Fitting a nanobody to a DUF6514 family protein

How does a binder cover a surface that is both oily and charged? This site on a DUF6514 family protein from Dysosmobacter mixes leucines, which suit nonpolar partners, with acids, an arginine and loop backbone, which need polar partners when buried. None of the binders here has been made or tested, and all structures and outcomes are computed.

Target sequence: MEKSLAGIAWCKGNPVHYYLLTEELENELKLYGVSVSYLGETAQTRGLTLSYQGAMRLLDLLRRGTVTPVTACDVVMDWLLDQD

Starting nanobody: QVQLQESGGGLVQAGGSLRLSCAASGRTFSINVIGWFRQAPGKEREFVATILRYSGSTYYTDSVKGRFTISRDNAKNTVYLQMNSLKPDDTAVYYCAARLLDSTSRPYSGGYDYWGQGTQVTVSS

Predicted structure:
């Protein structure tokens, strides 16, 4: 699984890092997810989408909202449910 | 914890159809990816198909494209594999597997987090 920095926001004077997760499952299926790190806590969701651009839009949403690990799952879930 | 139970296997003549079910129980809201695998005697387990639970996106191995369809019923926490135009080469134990959507836990790497016990599919000439 590859992890690449996609953005930074600032919460209470400390950085929140937003990462793109890229992984290849069997038969070269490439899946994208997101990771949010803040003050030593990390929340990540793997295999959210087959769309690179979809994942990058989600990361931008997370960064602009200064989403921290505590709320990341709820925001990602809302994003997933809006995808149908 | 998540438990997976396959059903729907059996004996069928070549050209026939079967529908496999994978029912999930436990903390199922965390499941994001469900896949089907198969293993024939003396062979390594191979990937068959996958579905992303929330988007509905699907992916198939080449040997089953056009013949197998993976689908979901999220209200029942169940994934289906519709197998049409079955061939003797499709004979195997079929397993479902699930990957969790991990939001606040430490990151996972690699494949699937939970596996079912398998269901036998036998296709005769």
């Amino acid at each position: 699984m590859e992890k690449s920095l996609a953005g930074i926001a600032w919460c209470k004077g400390n950085p929140v890092h937003y990462y793109l997760l890229t992984e290849e499952l069997e038969n070269e299926l490439k899946l994208y997810g997101v990771s949010v790190s803040y003050l030593g806590e990390t929340a990540q969701t793997r295999g959210l989408t087959l769309s690179y651009q979809g994942a990058m839009r989600l990361l931008d949403l997370l960064r602009r909202g200064t989403v921290t690990p505590v709320t990341a799952c709820d925001v990602v879930m809302d994003w997933l449910l809006d995808q149908d | 914890q998540v438990q997976l139970q396959e059903s729907g296997g059996g004996l069928v003549q070549a050209g026939g159809s079967l529908r496999l079910s994978c029912a999930a129980s436990g903390r199922t809201f965390s499941i994001n990816v469900i896949g089907w695998f198969r293993q024939a005697p003396g062979k390594e387990r191979e990937f068959v198909a996958t579905i992303l639970r929330y988007s509905g996106s699907t992916y198939y191995t080449d040997s089953v494209k056009g013949r197998f369809t993976i689908s979901r019923d999220n209200a029942k926490n169940t994934v289906y594999l519709q197998m049409n135009s079955l061939k003797p080469d499709d004979t195997a134990v079929y397993y479902c597997a699930a990957r969790l959507l991990d939001s606040t836990s430490r990151p996972y790497s690699g494949g699937y987090d939970y596996w079912g016990q398998g269901t036998q599919v036998t296709v005769s000439s």

Numbering is sequential along each chain. Every substitution is in the nanobody, and each candidate is built on and compared with the reference, the best design so far.

What do Y54V, D102K and Y108F do together? Tyr54 rests on the target's Leu80 and Leu81, Asp102 grazes its Gln44 and Thr45, and Tyr108 lies against its Arg46. Predicted affinity falls. No reliable pose emerges, but valine may be too short to reach the leucines, and lysine brings positive charge toward target Arg46.

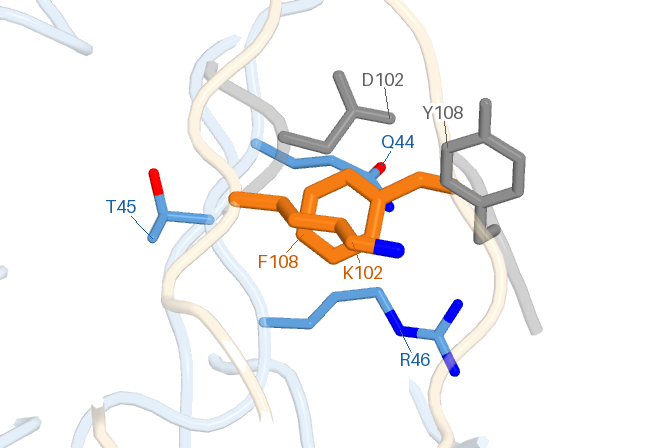
Y108F and D102K near target Gln44, Thr45 and Arg46, with old side chains gray, new ones orange and target residues blue. Here and below, any dashes link polar atoms that lie close in one sampled model; the text goes by what most predictions agree on, which may be fewer bonds.

How about L100N, L101G and S109R? Of these, only Leu101 has steady contacts, with target Thr45 and Leu80. The candidate ranks about level, and the reference stays. Its pose is uncertain, leaving unexplained why removing that leucine carries no apparent cost.

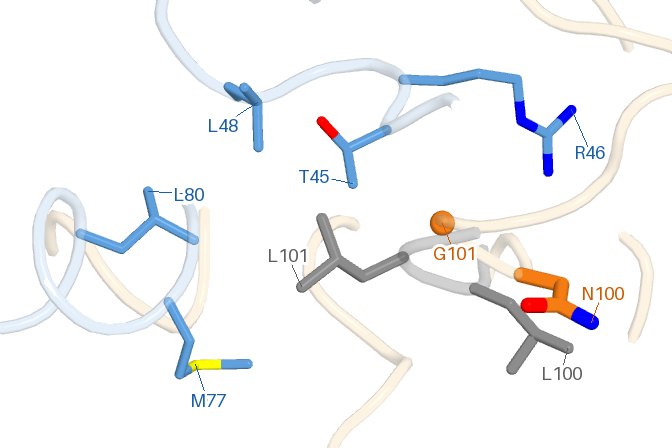
L101G and L100N, laid onto the earlier pose, near target Thr45, Arg46 and Leu80.

What happens with G111D alone, where the glycine just brushes target Leu25? The predicted gain is large, and Asp111 is carried forward. It packs against Leu25, while binder Asn32 gains a hydrogen bond to the target's Leu48 backbone and binder Phe47 leaves target Asn27. Replacing flexible glycine may steady the CDR3 loop as well as add contact.

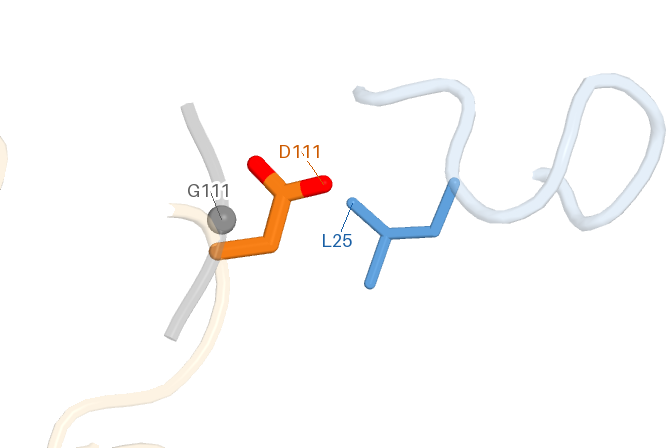
G111D beside target Leu25.

Where do F29Y, Y54W and R99H lead? Phe29 touches target Met77, and Tyr54 covers target Met77, Leu80 and Leu81. Arg99 forms a salt bridge with target Glu23 and lies against its Leu25 and Arg46. Predicted affinity falls sharply, with no dependable pose. Histidine, short and mostly neutral, probably cannot keep the bridge, though the larger aromatics could also contribute.

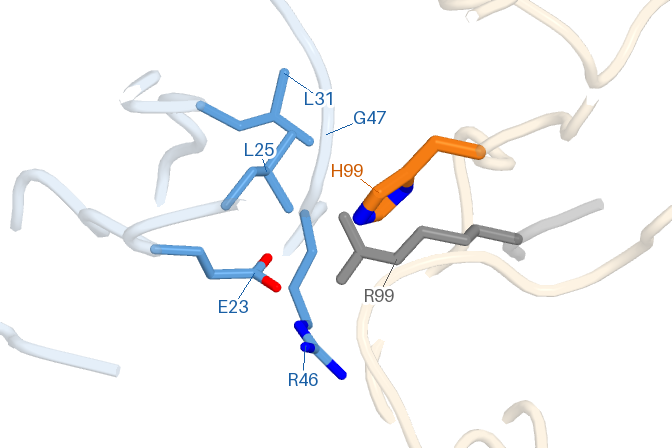
R99H among target Glu23, Leu25, Leu31 and Arg46.

What follows from L52E, S103Y and Y108R? Leu52 packs against target Leu31, Thr49 and Leu50, Ser103 shares a backbone hydrogen bond with target Gln44, and Tyr108 now has no steady partner. The set is expected to enhance affinity, and all three enter the reference. Glu52 hydrogen-bonds to target Thr49 and the Leu50 backbone, Tyr103 covers target Thr45 and Cys73, and Arg108 meets target Arg46 despite their like charges. Binder Arg45 also gains a salt bridge to target Glu26. The added polar bonds and aromatic surface plausibly help, but their shares cannot be separated.

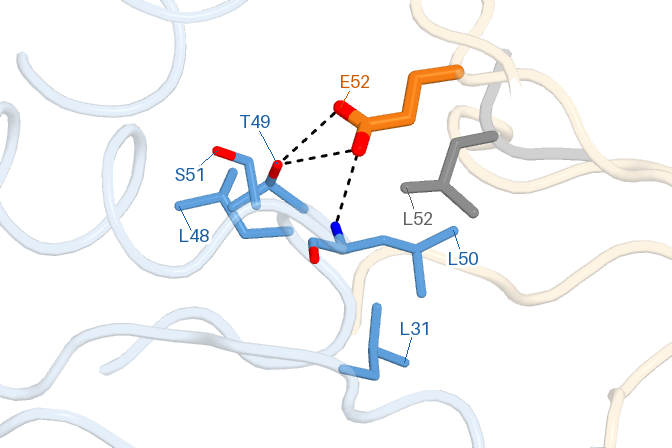
L52E beside target Leu31, Thr49 and Leu50.

What about V33L, S57D and T104S? Val33 touches target Leu50, Ser57 has no regular contact, and Thr104 hydrogen-bonds to target Gln44 and Arg46. This candidate ranks higher and becomes the reference. Leu33 reaches target Leu31 as well as Leu50, Ser104 keeps the hydrogen bonds, and Asp57 remains unpartnered. Binder Tyr54 adds a backbone bond to target Asp84. Fuller leucine packing is one possible explanation.

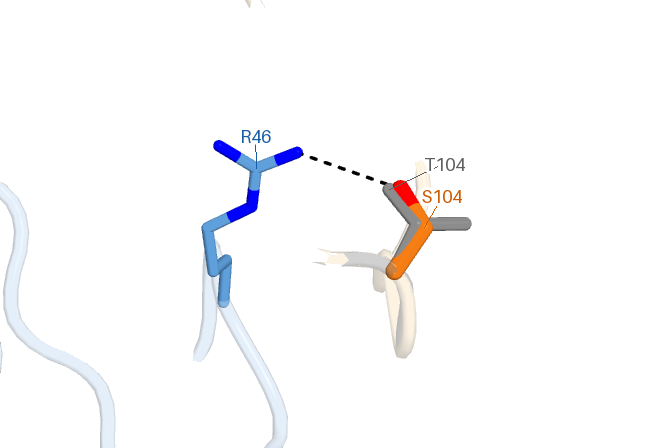
T104S beside target Arg46.

How do L101Q, S104E and S105Q fare? Leu101 sits against target Thr45, Leu48 and Leu80, Ser104 bonds to target Gln44 and Arg46, and Ser105 skims that same pair. The predicted loss is large. The pose is unresolved, but a polar amide among leucines and longer side chains beside the hydrogen bonds could both be costly.

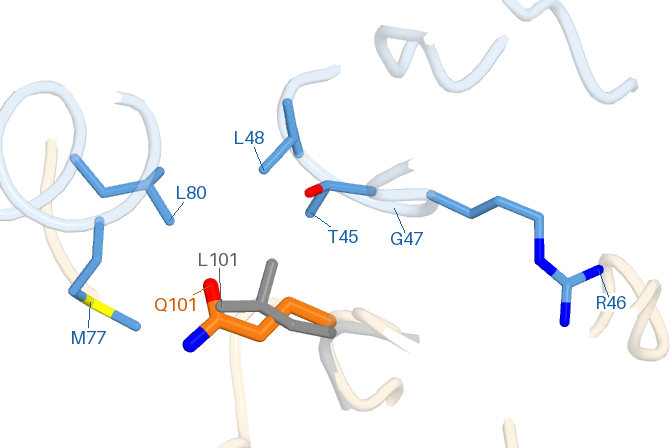
L101Q among target Thr45, Leu48 and Leu80.

What comes of E52N, Y54F and S55T? Glu52 bonds to target Thr49 and Leu50, Tyr54 contacts target Leu80, Leu81 and Asp84, and Ser55 grazes target Gln83. Predicted affinity rises, and all three are kept. Asn52 bonds to the target's Leu48 backbone, Phe54 holds both leucines while releasing Asp84, and Thr55 packs against Gln83. Binder Asp57 now meets target Leu50, which Leu33 leaves. A neutral amide may be easier to bury than glutamate, and a plain ring suits leucines, though neither change is tried alone.

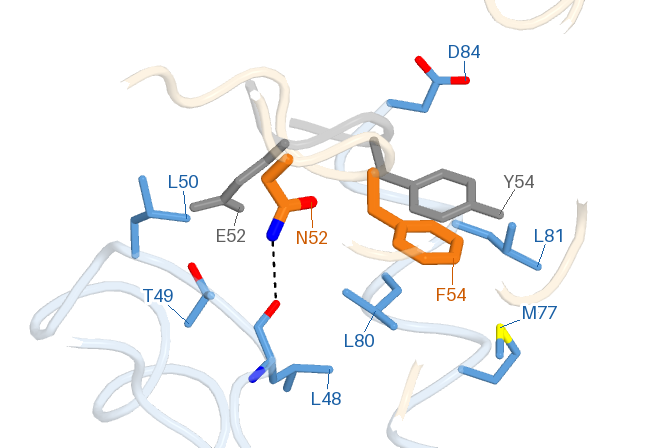
Y54F and E52N near target Leu48, Thr49, Leu50, Leu80, Leu81 and Asp84.

What is the effect of L33A, T55L and S104K? Leu33 touches target Leu31, Thr55 meets target Gln83, and Ser104 bonds through its backbone to target Gln44. The candidate ranks far lower and has no trustworthy pose. Alanine probably gives up packing, while lysine may be repelled by target Arg46.

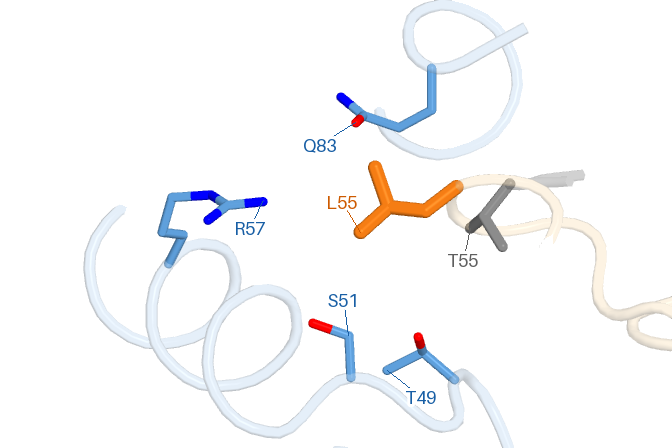
T55L near target Thr49, Ser51, Arg57 and Gln83.

And F54R, D102W and R108D? Phe54 covers target Leu80 and Leu81. Asp102 now holds target Arg46 by a salt bridge and a backbone hydrogen bond, and Arg108 leans on that same arginine. These substitutions are expected to reduce affinity greatly. No pose is clear, but they put a charge at the leucine patch and remove the acid in an established bridge, which Asp108 may be poorly placed to replace.

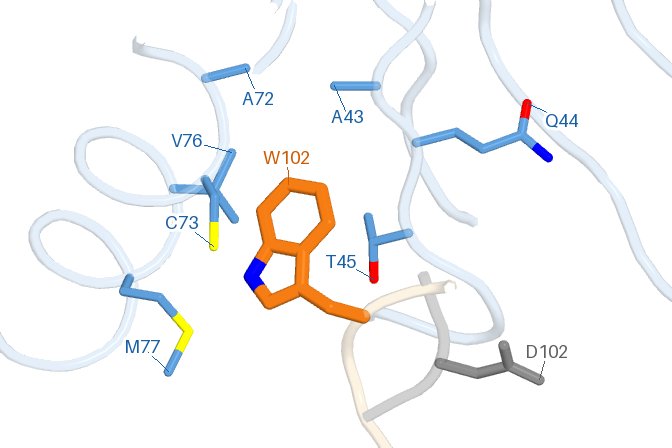
D102W near target Gln44, Thr45, Cys73 and Val76.

What do Y59I, L101M and S105H bring? Tyr59 rests on target Leu29, Leu101 touches target Leu80, and Ser105 brushes target Gln44 and Arg46. Predicted affinity drops steeply. Without a settled pose the cause is unclear, although isoleucine and methionine are both nonpolar, suggesting that oiliness alone is not enough.

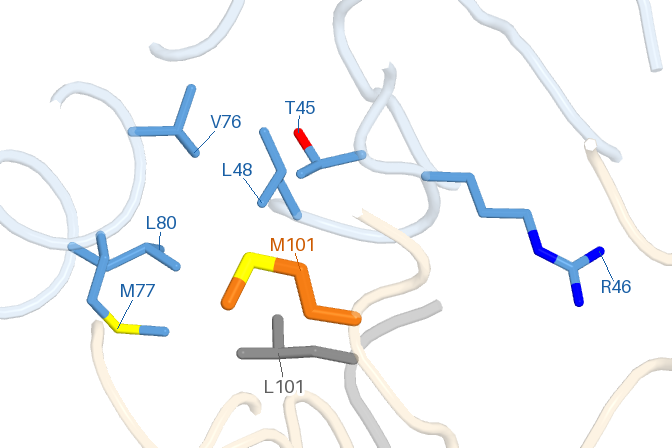
L101M among target Thr45, Leu48, Met77 and Leu80.

How does the interface respond to N32S, Y59W and S104D? Asn32 bonds to the target's Gly47 backbone, Tyr59 lies on its Leu29, and Ser104 bonds to its Gln44. A large predicted loss follows. Yet Ser32 keeps its bond, Trp59 reaches target Leu50 as well, and Asp104 adds a backbone bond to target Arg46. Binder Arg108 loses Arg46, but the contacts do not readily explain so large a fall.

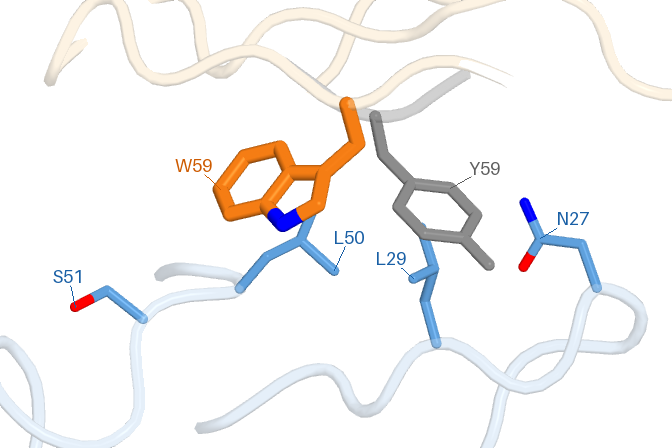
Y59W near target Asn27, Leu29 and Leu50.

What does Y59S do by itself to the tyrosine's contact with target Leu29? The candidate ranks lower. Ser59 still touches Leu29, but probably covers less of it than the ring does.

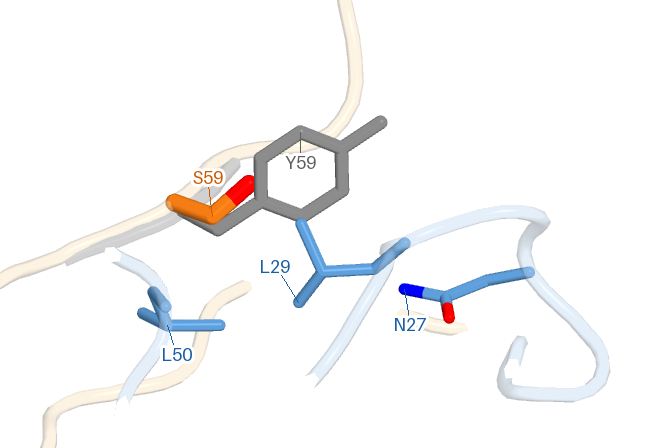
Y59S near target Asn27, Leu29 and Leu50.

What if Y59I comes with R99L and R106Y? Tyr59 covers target Leu29, Arg99 bridges to target Glu23 and touches its Leu31, and Arg106 bonds through its backbone to target Arg46. Predicted affinity falls a long way, and the pose is uncertain. Leucine cannot form the salt bridge, a plausible cost alongside the loss of the ring at 59.

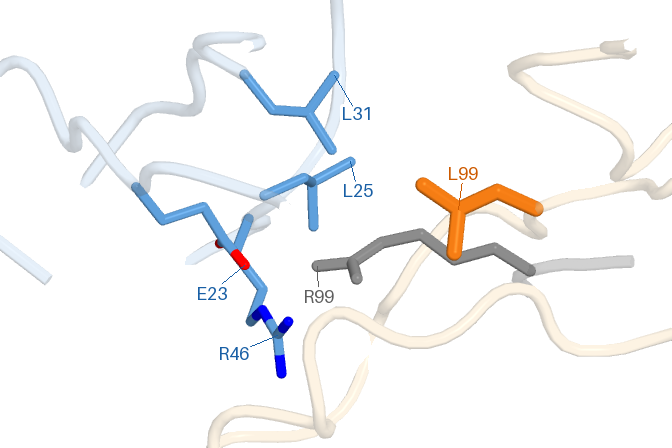
R99L among target Glu23, Leu25, Leu31 and Arg46.

How does Y59N alone compare with tyrosine against target Leu29? It is expected to reduce affinity substantially. Asn59 keeps the contact, but a polar amide likely makes a poor cover for leucine. The contacts do not show why the loss is larger than with serine.

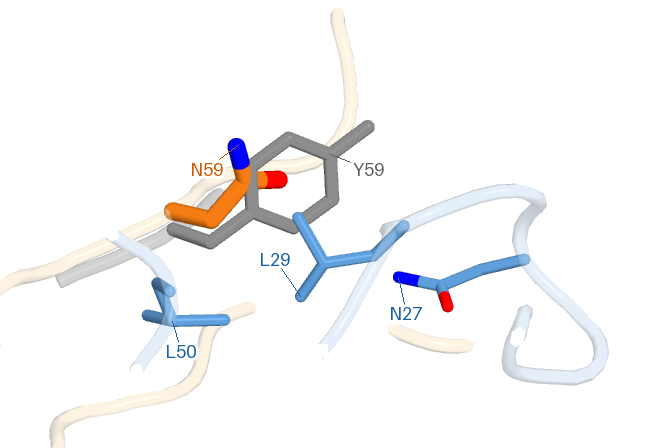
Y59N near target Asn27, Leu29 and Leu50.

What results from L33Y, Y59W and S104M? Leu33 meets target Leu31, Tyr59 meets target Leu29, and Ser104 bonds to target Gln44. This candidate ranks much lower. Tyr33 adds packing and bonds to the target's Gly47 and Thr49 backbone, and Trp59 extends to target Glu28. However, Met104 only grazes Gln44, and binder Arg106 loses its bond to target Arg46. The extra bulk may displace CDR3, costing more than the new contacts return.

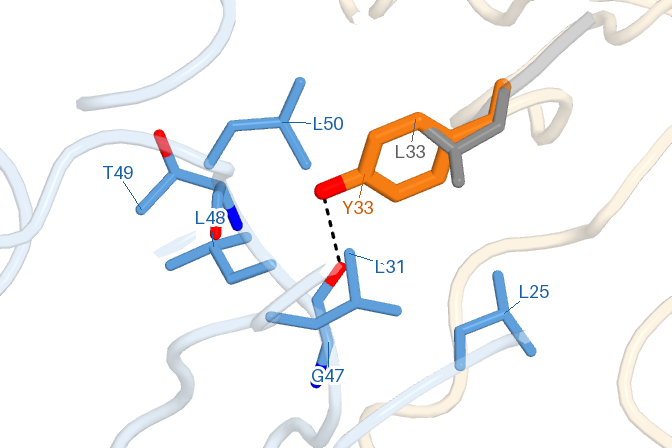
L33Y among target Leu31, Gly47, Thr49 and Leu50.

The best design is therefore the reference established by E52N, Y54F and S55T. It ranks far above the start, has a confidently modelled interface, and carries V33L, L52N, Y54F, S55T, S57D, S103Y, T104S, Y108R and G111D.

Final nanobody: QVQLQESGGGLVQAGGSLRLSCAASGRTFSINLIGWFRQAPGKEREFVATINRFTGDTYYTDSVKGRFTISRDNAKNTVYLQMNSLKPDDTAVYYCAARLLDYSSRPRSGDYDYWGQGTQVTVSS

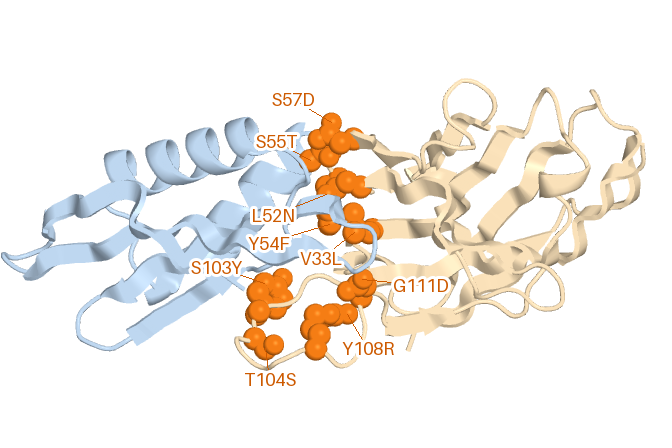
The final complex, with the target pale blue, the binder pale orange and side chains that differ from the start as orange spheres.

So what does this target want? The predictions favor nonpolar cover for its leucines: binder Tyr59 on Leu29, Phe54 on Leu80 and Leu81, Leu101 on Leu80, and Leu33 on Leu31. Binder Tyr103 adds a ring over target Thr45 and Cys73. The target's charges find opposite partners, with binder Arg99 at Glu23, Asp102 at Arg46 and Arg72 at Asp84. Its backbone at Gly47 and Leu48 takes hydrogen bonds from binder Asn32 and Asn52, while a small residue at binder position 104 suits the approach to Gln44.

The firmest evidence, from single substitutions, favors aspartate over glycine at 111 and tyrosine over small polar residues at 59. The combined substitutions argue more tentatively against removing the salt bridges, placing charge on the leucine patches, or putting long or charged side chains at 104. Additional contacts do not by themselves ensure a predicted gain.